# Nanobody substitutions against a ribonuclease P protein

The target was the protein component of ribonuclease P, the tRNA-processing enzyme, from Sphingomonadaceae.

Target sequence: MSDEADFSAEQPGTGPSSRLPLAHGDAGRPQRDPRPPLARPEEAVGLTKMLRRRDYLAANAGRRAPMPGFVLLVRQRRADELAESPNAMRIGITVSKKVGNAVVRNRMKRRFRALAAEMLPDMGVAGADHVLIGRASGIERPFDDLKADLTKALRKVRR

Starting nanobody: QVQLQESGGGLVQAGGSLRLSCAASGYTEDFYIYGWYRQAPGKEREFVAAIHLNGSTDYADSVKGRFTISRDNAKNTVYLQMNSLKPEDTAVYYCAAQDYSDPGFAYWGQGTQVTVSS

Computed backbone of the complex, before any changes:
Amino acid sequence: MSDEADFSAEQPGTGPSSRLPLAHGDAGRPQRDPRPPLARPEEAVGLTKMLRRRDYLAANAGRRAPMPGFVLLVRQRRADELAESPNAMRIGITVSKKVGNAVVRNRMKRRFRALAAEMLPDMGVAGADHVLIGRASGIERPFDDLKADLTKALRKVRR
Amino acid sequence: QVQLQESGGGLVQAGGSLRLSCAASGYTEDFYIYGWYRQAPGKEREFVAAIHLNGSTDYADSVKGRFTISRDNAKNTVYLQMNSLKPEDTAVYYCAAQDYSDPGFAYWGQGTQVTVSS
């Protein structure tokens, strides 16, 4: 019934309801670092989920970096979207039905959420939306290779 | 190889209408999600409208109620009906498409100019 469009990261009524782990509070750093804090809370770069199909469509006008594991889209958010949080970032994940069945797609979304949560806070484009679009060749791609993909893709889109 | 060709652009007075067409050719037998995007001079390309395989549509807020996207699968053609045109609609309009085997909008047309005079 509901068509899984390539632009949507979440479909009603199907798949796990897990969300992209954008906030770090629950899964935050386990140990204390003796070094001083690098940033105050009001200076921290936030990473939240993209929830609207319209925002995924807007990302298609942004920068595009195809990689073996996924395609990265990056769209600089408009100043009025950022308001008081000029460096805020969002992450979106799209995995079409052509990549695989629901089990395959949900695993890929989980892996991409972990990838984004690990790398975008430090390496993401400040004030931008980031979309990871799944590719079939990414299904069995080792996580370290996905990290290398994202590193290269982020370098290409910053040009 | 997929090719997208826009047509139907031109000069129109404010309040007028135009209908853009995007003809797809090549290996296009299946499931495209089509989008229309536009770029005004000195501005970034922006989303206008999209139509999905299941027929659902999305519109930018600036064009809702004035623009209508539609699709003729028999002709492999997507249309953008633009009514109540305003000078700020002046832009190059691009058609874009996604093949389900090639994620994202990997196919773009060359664009067609729309100029709305006051």

The target site included a helical stretch bearing R53, R54, L57 and N60, with I133 and K98 nearby. Structures and binding outcomes were all predicted, with nothing measured. Substitutions always refer to the binder, and numbering runs sequentially along each chain.

## Trial 1: P103L, A106L

In CDR3, P103 lay against target I133 and R135, its backbone hydrogen-bonding to R64, which binder A106 grazed. With both leucines, binding dropped sharply, per the model. No reliable pose emerged to explain why.

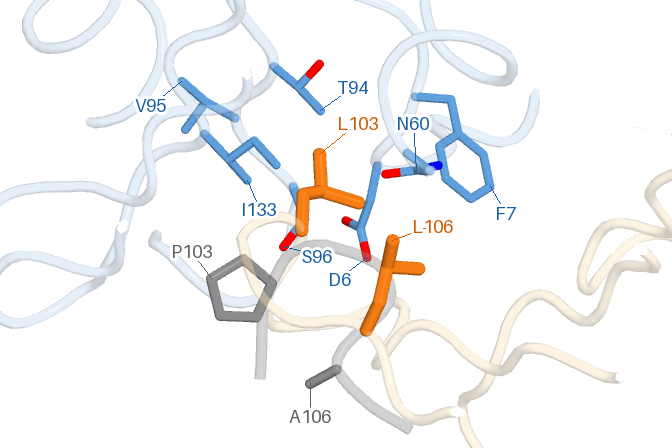
P103L and A106L on the parent pose near target N60, T94 and I133, with old side chains gray, new ones orange and target residues blue. Each close-up shows one of several predicted models, with close polar atoms joined by dashes; the text goes by what most predictions agree on, which may be fewer bonds.

## Trial 2: I33L, L53N, Q98R

These positions, one per CDR, had no consistent target contact. In this model, the substitutions appeared to leave the nanobody much worse at binding. Its placement became uncertain, perhaps because the original residues supported loop shape.

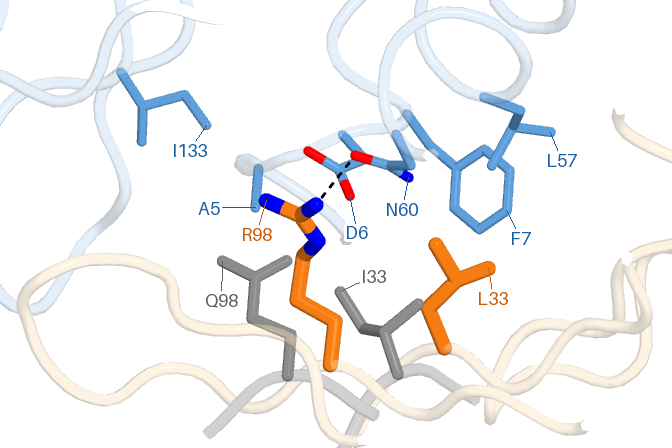
Q98R and I33L near target F7, L57, N60 and I133.

## Trial 3: I33P, D58Y, P103L

D58 in CDR2 formed a salt bridge with target R53, P103 touched target I133, and I33 had no steady partner. The variant was likely to bind far less avidly than the parent sequence. It had no dependable pose, though removing the charge pair may have contributed.

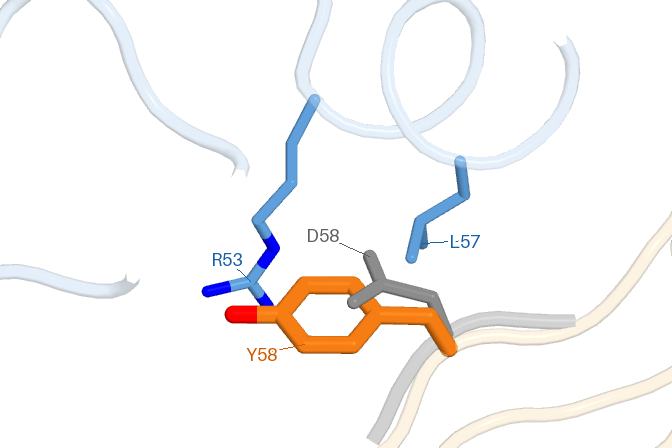
D58Y on the parent pose beside target R53 and L57.

## Trial 4: Y100D, S101E, P103L

In CDR3, Y100 rested on target K98, S101 brushed it, and P103 met target R64, I133 and R135. Predicted binding went up greatly, and this variant became the parent sequence.

In a shifted pose, D100 hydrogen-bonded to target S96, and E101 to target S8 and the K97 backbone. L103 settled against target F7, R53 and Y56, while the binder's D99 and D102 backbones bonded to target K98 and T94, respectively. An acidic loop plausibly suited the lysine-bearing patch. P103L had also appeared in two losing variants, so its companions evidently mattered.

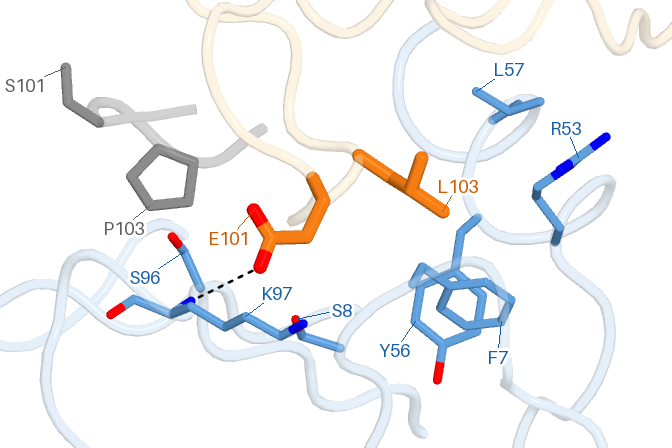
P103L and S101E near target F7, S8, Y56 and K97, with the old binder laid onto the new pose.

## Trial 5: Y59Q, A106L

Y59 in CDR2 skimmed target R54, and A106 now lacked a stable contact. The variant's modelled affinity seemed higher than the parent's, and both substitutions were carried forward.

The pose shifted again. The Q59 backbone hydrogen-bonded to target R54, and L106 leaned on target N60. Binder Y37 gained a hydrogen bond to that asparagine, and binder I33 reached target L57, although CDR3 lost some lysine contacts. Closer seating on the helix may explain the gain, which neither substitution could claim alone.

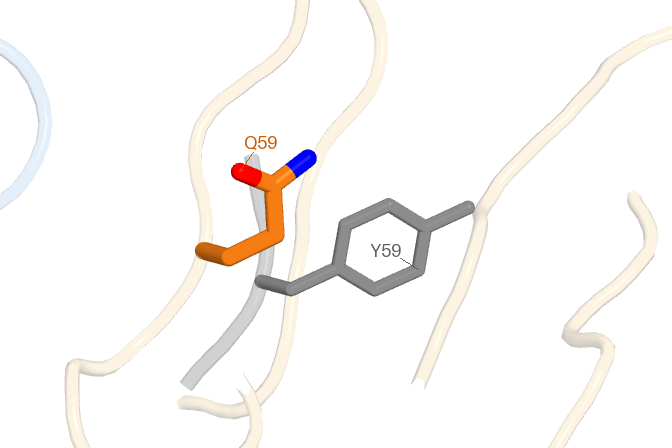
Y59Q, with no target residue near enough to draw.

## Trial 6: D58F, L103F

D58 paired with target R53, while L103 now nestled against target Y56, T94 and I133. Phenylalanine was tried at both, and computed binding fell steeply. Both rings touched target R53 and L57, but the salt bridge and binder H52's bond to R53 disappeared. Aromatic packing was probably a poor replacement.

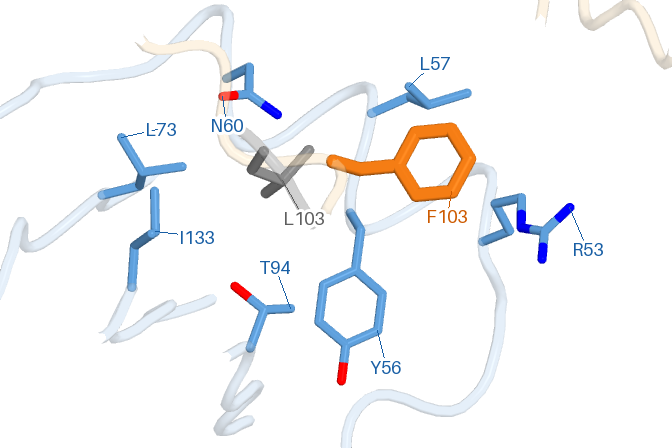
L103F among target R53, Y56, L57, T94 and I133.

## Trial 7: D99E, L103M

The D99 backbone bonded to target K98, and L103 occupied the target's Y56 and I133 patch. In this model, the pair left the nanobody a much weaker binder. E99 lost steady contact, and M103 met target R53 and N60 instead. Even with similar chemistry, longer side chains may have unseated CDR3.

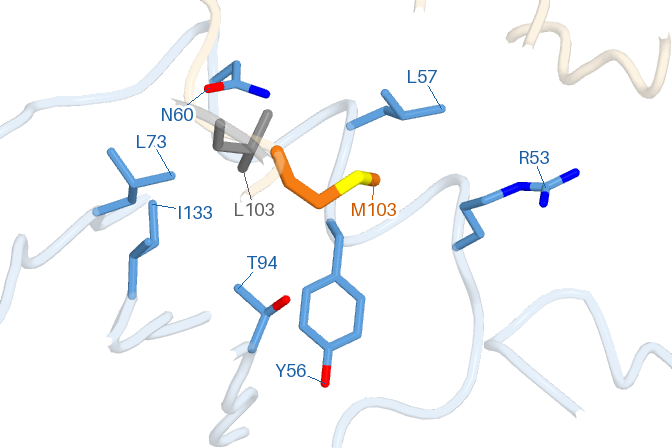
L103M among target R53, Y56, N60 and I133.

## Trial 8: A50G, S56T, L106F

In CDR2, A50 touched target L57 and S56 hydrogen-bonded to target R53; L106 contacted target N60. The variant was expected to bind far less avidly than the parent sequence. T56 and F106 kept their partners, but G50 scarcely reached its own, and binder Y37 and Q98 lost their bonds to target N60. A gap at 50 or crowding at 106 could be responsible.

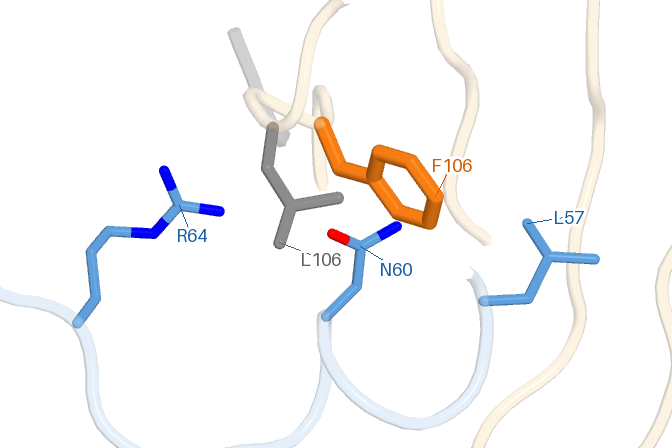
L106F near target L57, N60 and R64.

## Trial 9: A50I, D100R

A50 sat against target L57, and D100 bonded to target S96. Predicted binding went down substantially. No convincing pose remained; isoleucine may have been too bulky, and arginine may have repelled the target's lysines.

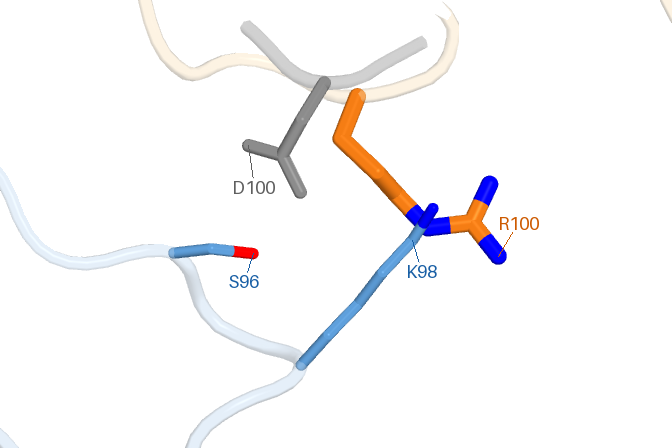
D100R on the parent pose beside target S96 and K98.

## Trial 10: A50P, D102L

A50 contacted target L57, while D102 hydrogen-bonded to target T94 and lay along V95 and S96. Computed affinity seemed far below the parent's. The complex was poorly defined, possibly because proline distorted the backbone or leucine removed a polar contact.

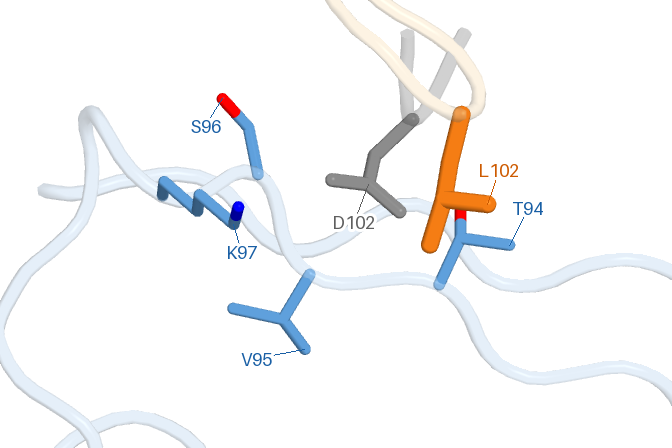
D102L beside target T94, V95, S96 and K97.

## Trial 11: H52Y, D100E

H52 in CDR2 hydrogen-bonded to target R53, and D100 to target S96. With these substitutions, binding dropped heavily, per the model. Y52 preserved its bond in a shifted pose, whereas E100 only rested against target S96, K97 and K98. Retaining the charge was apparently insufficient, though either substitution could have moved the binder.

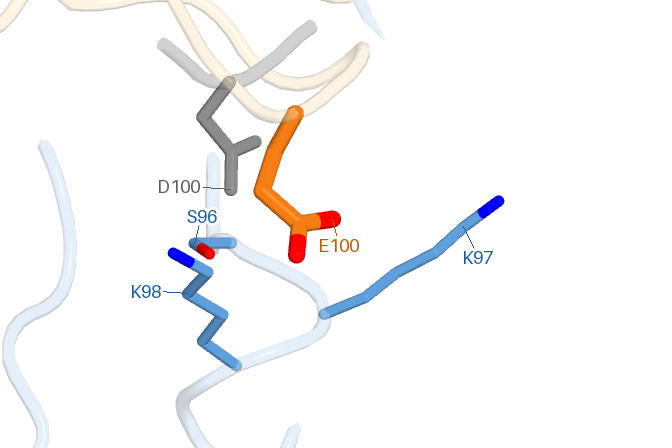
D100E beside target S96, K97 and K98.

## Trial 12: D58I, D100P

These aspartates engaged target R53 and S96, respectively. In this model, replacing them appeared to weaken binding greatly. The binder adopted a different pose, with I58 against target F7 and R54 and P100 grazing target R53. Losing two acidic anchors likely undid the earlier arrangement.

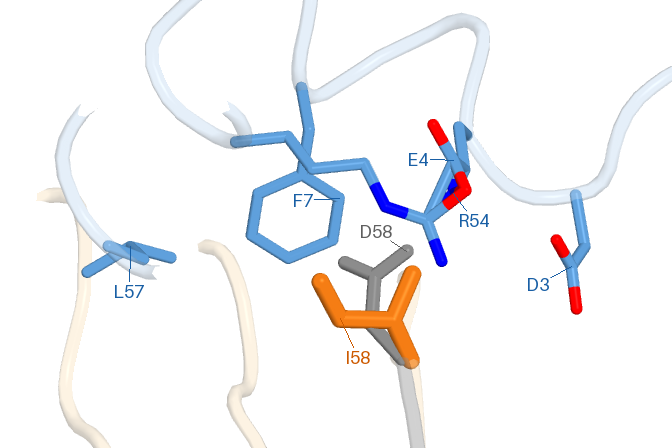
D58I near target F7, R54 and L57, with the old binder laid onto the new pose.

## Trial 13: D58V, D102L, L106N

The original residues contacted target R53, T94 and N60, respectively. The variant was predicted to bind much less avidly than the parent sequence. It could not be placed reliably, perhaps because it shed two acids facing a basic surface.

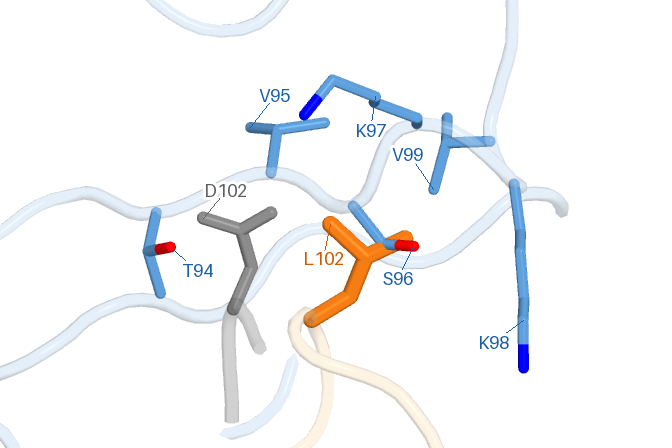
D102L on the parent pose near target T94, V95, S96 and K97.

## Trial 14: T57L, L103Y, L106A

T57 in CDR2 brushed target R53, L103 met target Y56, T94 and I133, and L106 touched target N60. Modelled binding went down. As the pose shifted, the new leucine stayed peripheral, Y103 kept target Y56 but left T94 and I133, and A106 lost target N60. Altered CDR3 packing seemed the likeliest cause.

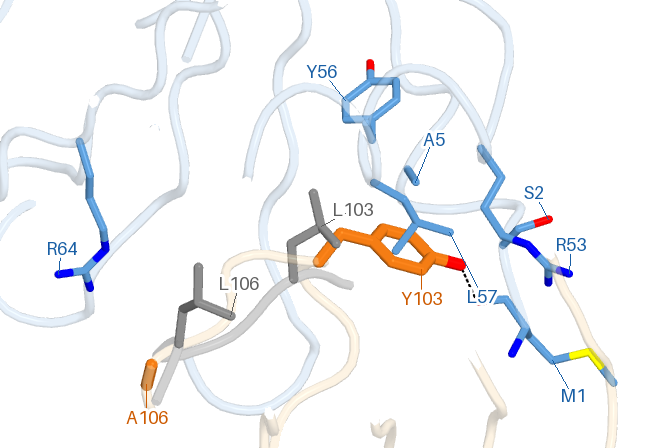
L103Y and L106A near target R53, Y56, L57 and R64, with the old binder laid onto the new pose.

## Trial 15: D100E, D102N, L106Y

These CDR3 residues engaged target S96, T94 and N60, respectively. Predicted affinity appeared far lower than the parent's. E100 kept its hydrogen bond this time, but N102 lost its bond to target T94, and Y106 left target N60. Those losses may have loosened the loop.

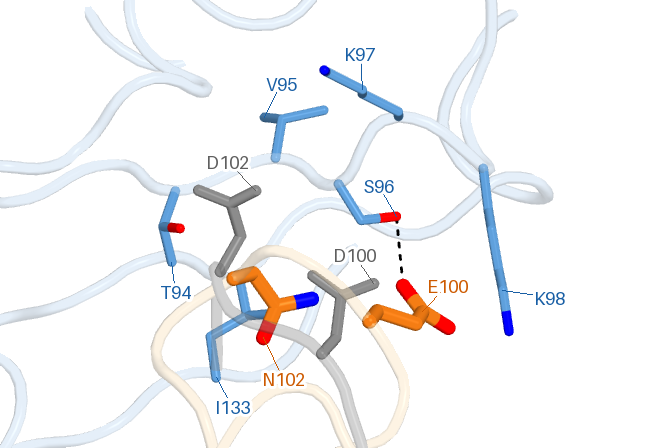
D102N and D100E near target T94, S96 and K98.

## Trial 16: S56A, D99N, E101W

S56 bonded to target R53, the D99 backbone to target K98, and E101 formed a salt bridge with target K97. When all three were replaced, computed binding fell sharply. The pose shifted and all three interactions vanished, suggesting that these basic residues needed polar or acidic partners.

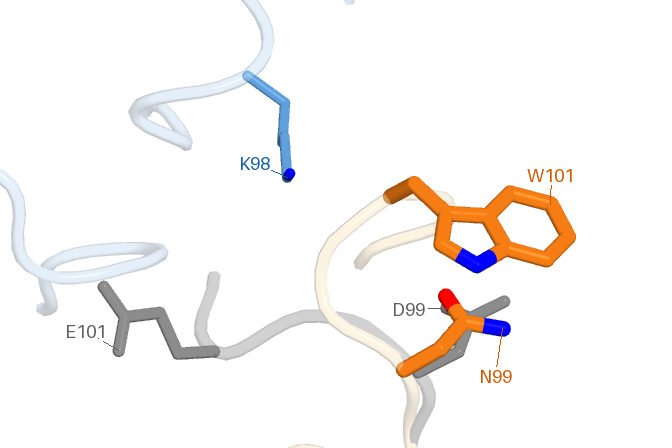
E101W and D99N near target K98, with the old binder laid onto the new pose.

## What the predictions favored

The best design came from trial 5, carrying Y59Q, Y100D, S101E, P103L and A106L. It had a confidently modelled interface and was predicted to bind far better than the start.

Final sequence: QVQLQESGGGLVQAGGSLRLSCAASGYTEDFYIYGWYRQAPGKEREFVAAIHLNGSTDQADSVKGRFTISRDNAKNTVYLQMNSLKPEDTAVYYCAAQDDEDLGFLYWGQGTQVTVSS

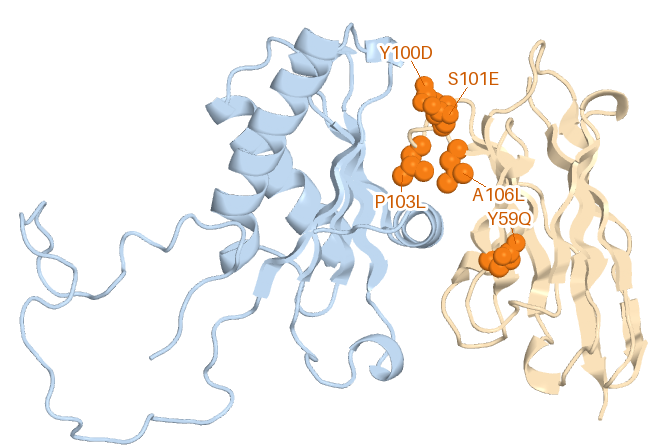
The final complex, with the target pale blue, the binder pale orange and substituted side chains as orange spheres.

Every trial combined substitutions, so individual preferences remained inferences. The predictions favored acidic and polar partners for two basic patches. Binder H52, S56 and D58 surrounded target R53, while binder D61 and the Q59 backbone held target R54. The acidic CDR3 run from D99 to D102 followed target T94 through K98.

Between these patches, binder I33, F47 and a small A50 enclosed target L57, and binder Y37 and Q98 hydrogen-bonded to target N60. Leucine was favored at 103, against target Y56, T94 and I133, and at 106, against target N60.

The predictions argued against removing or lengthening the interface acids, resizing A50, or replacing either CDR3 leucine with an aromatic residue.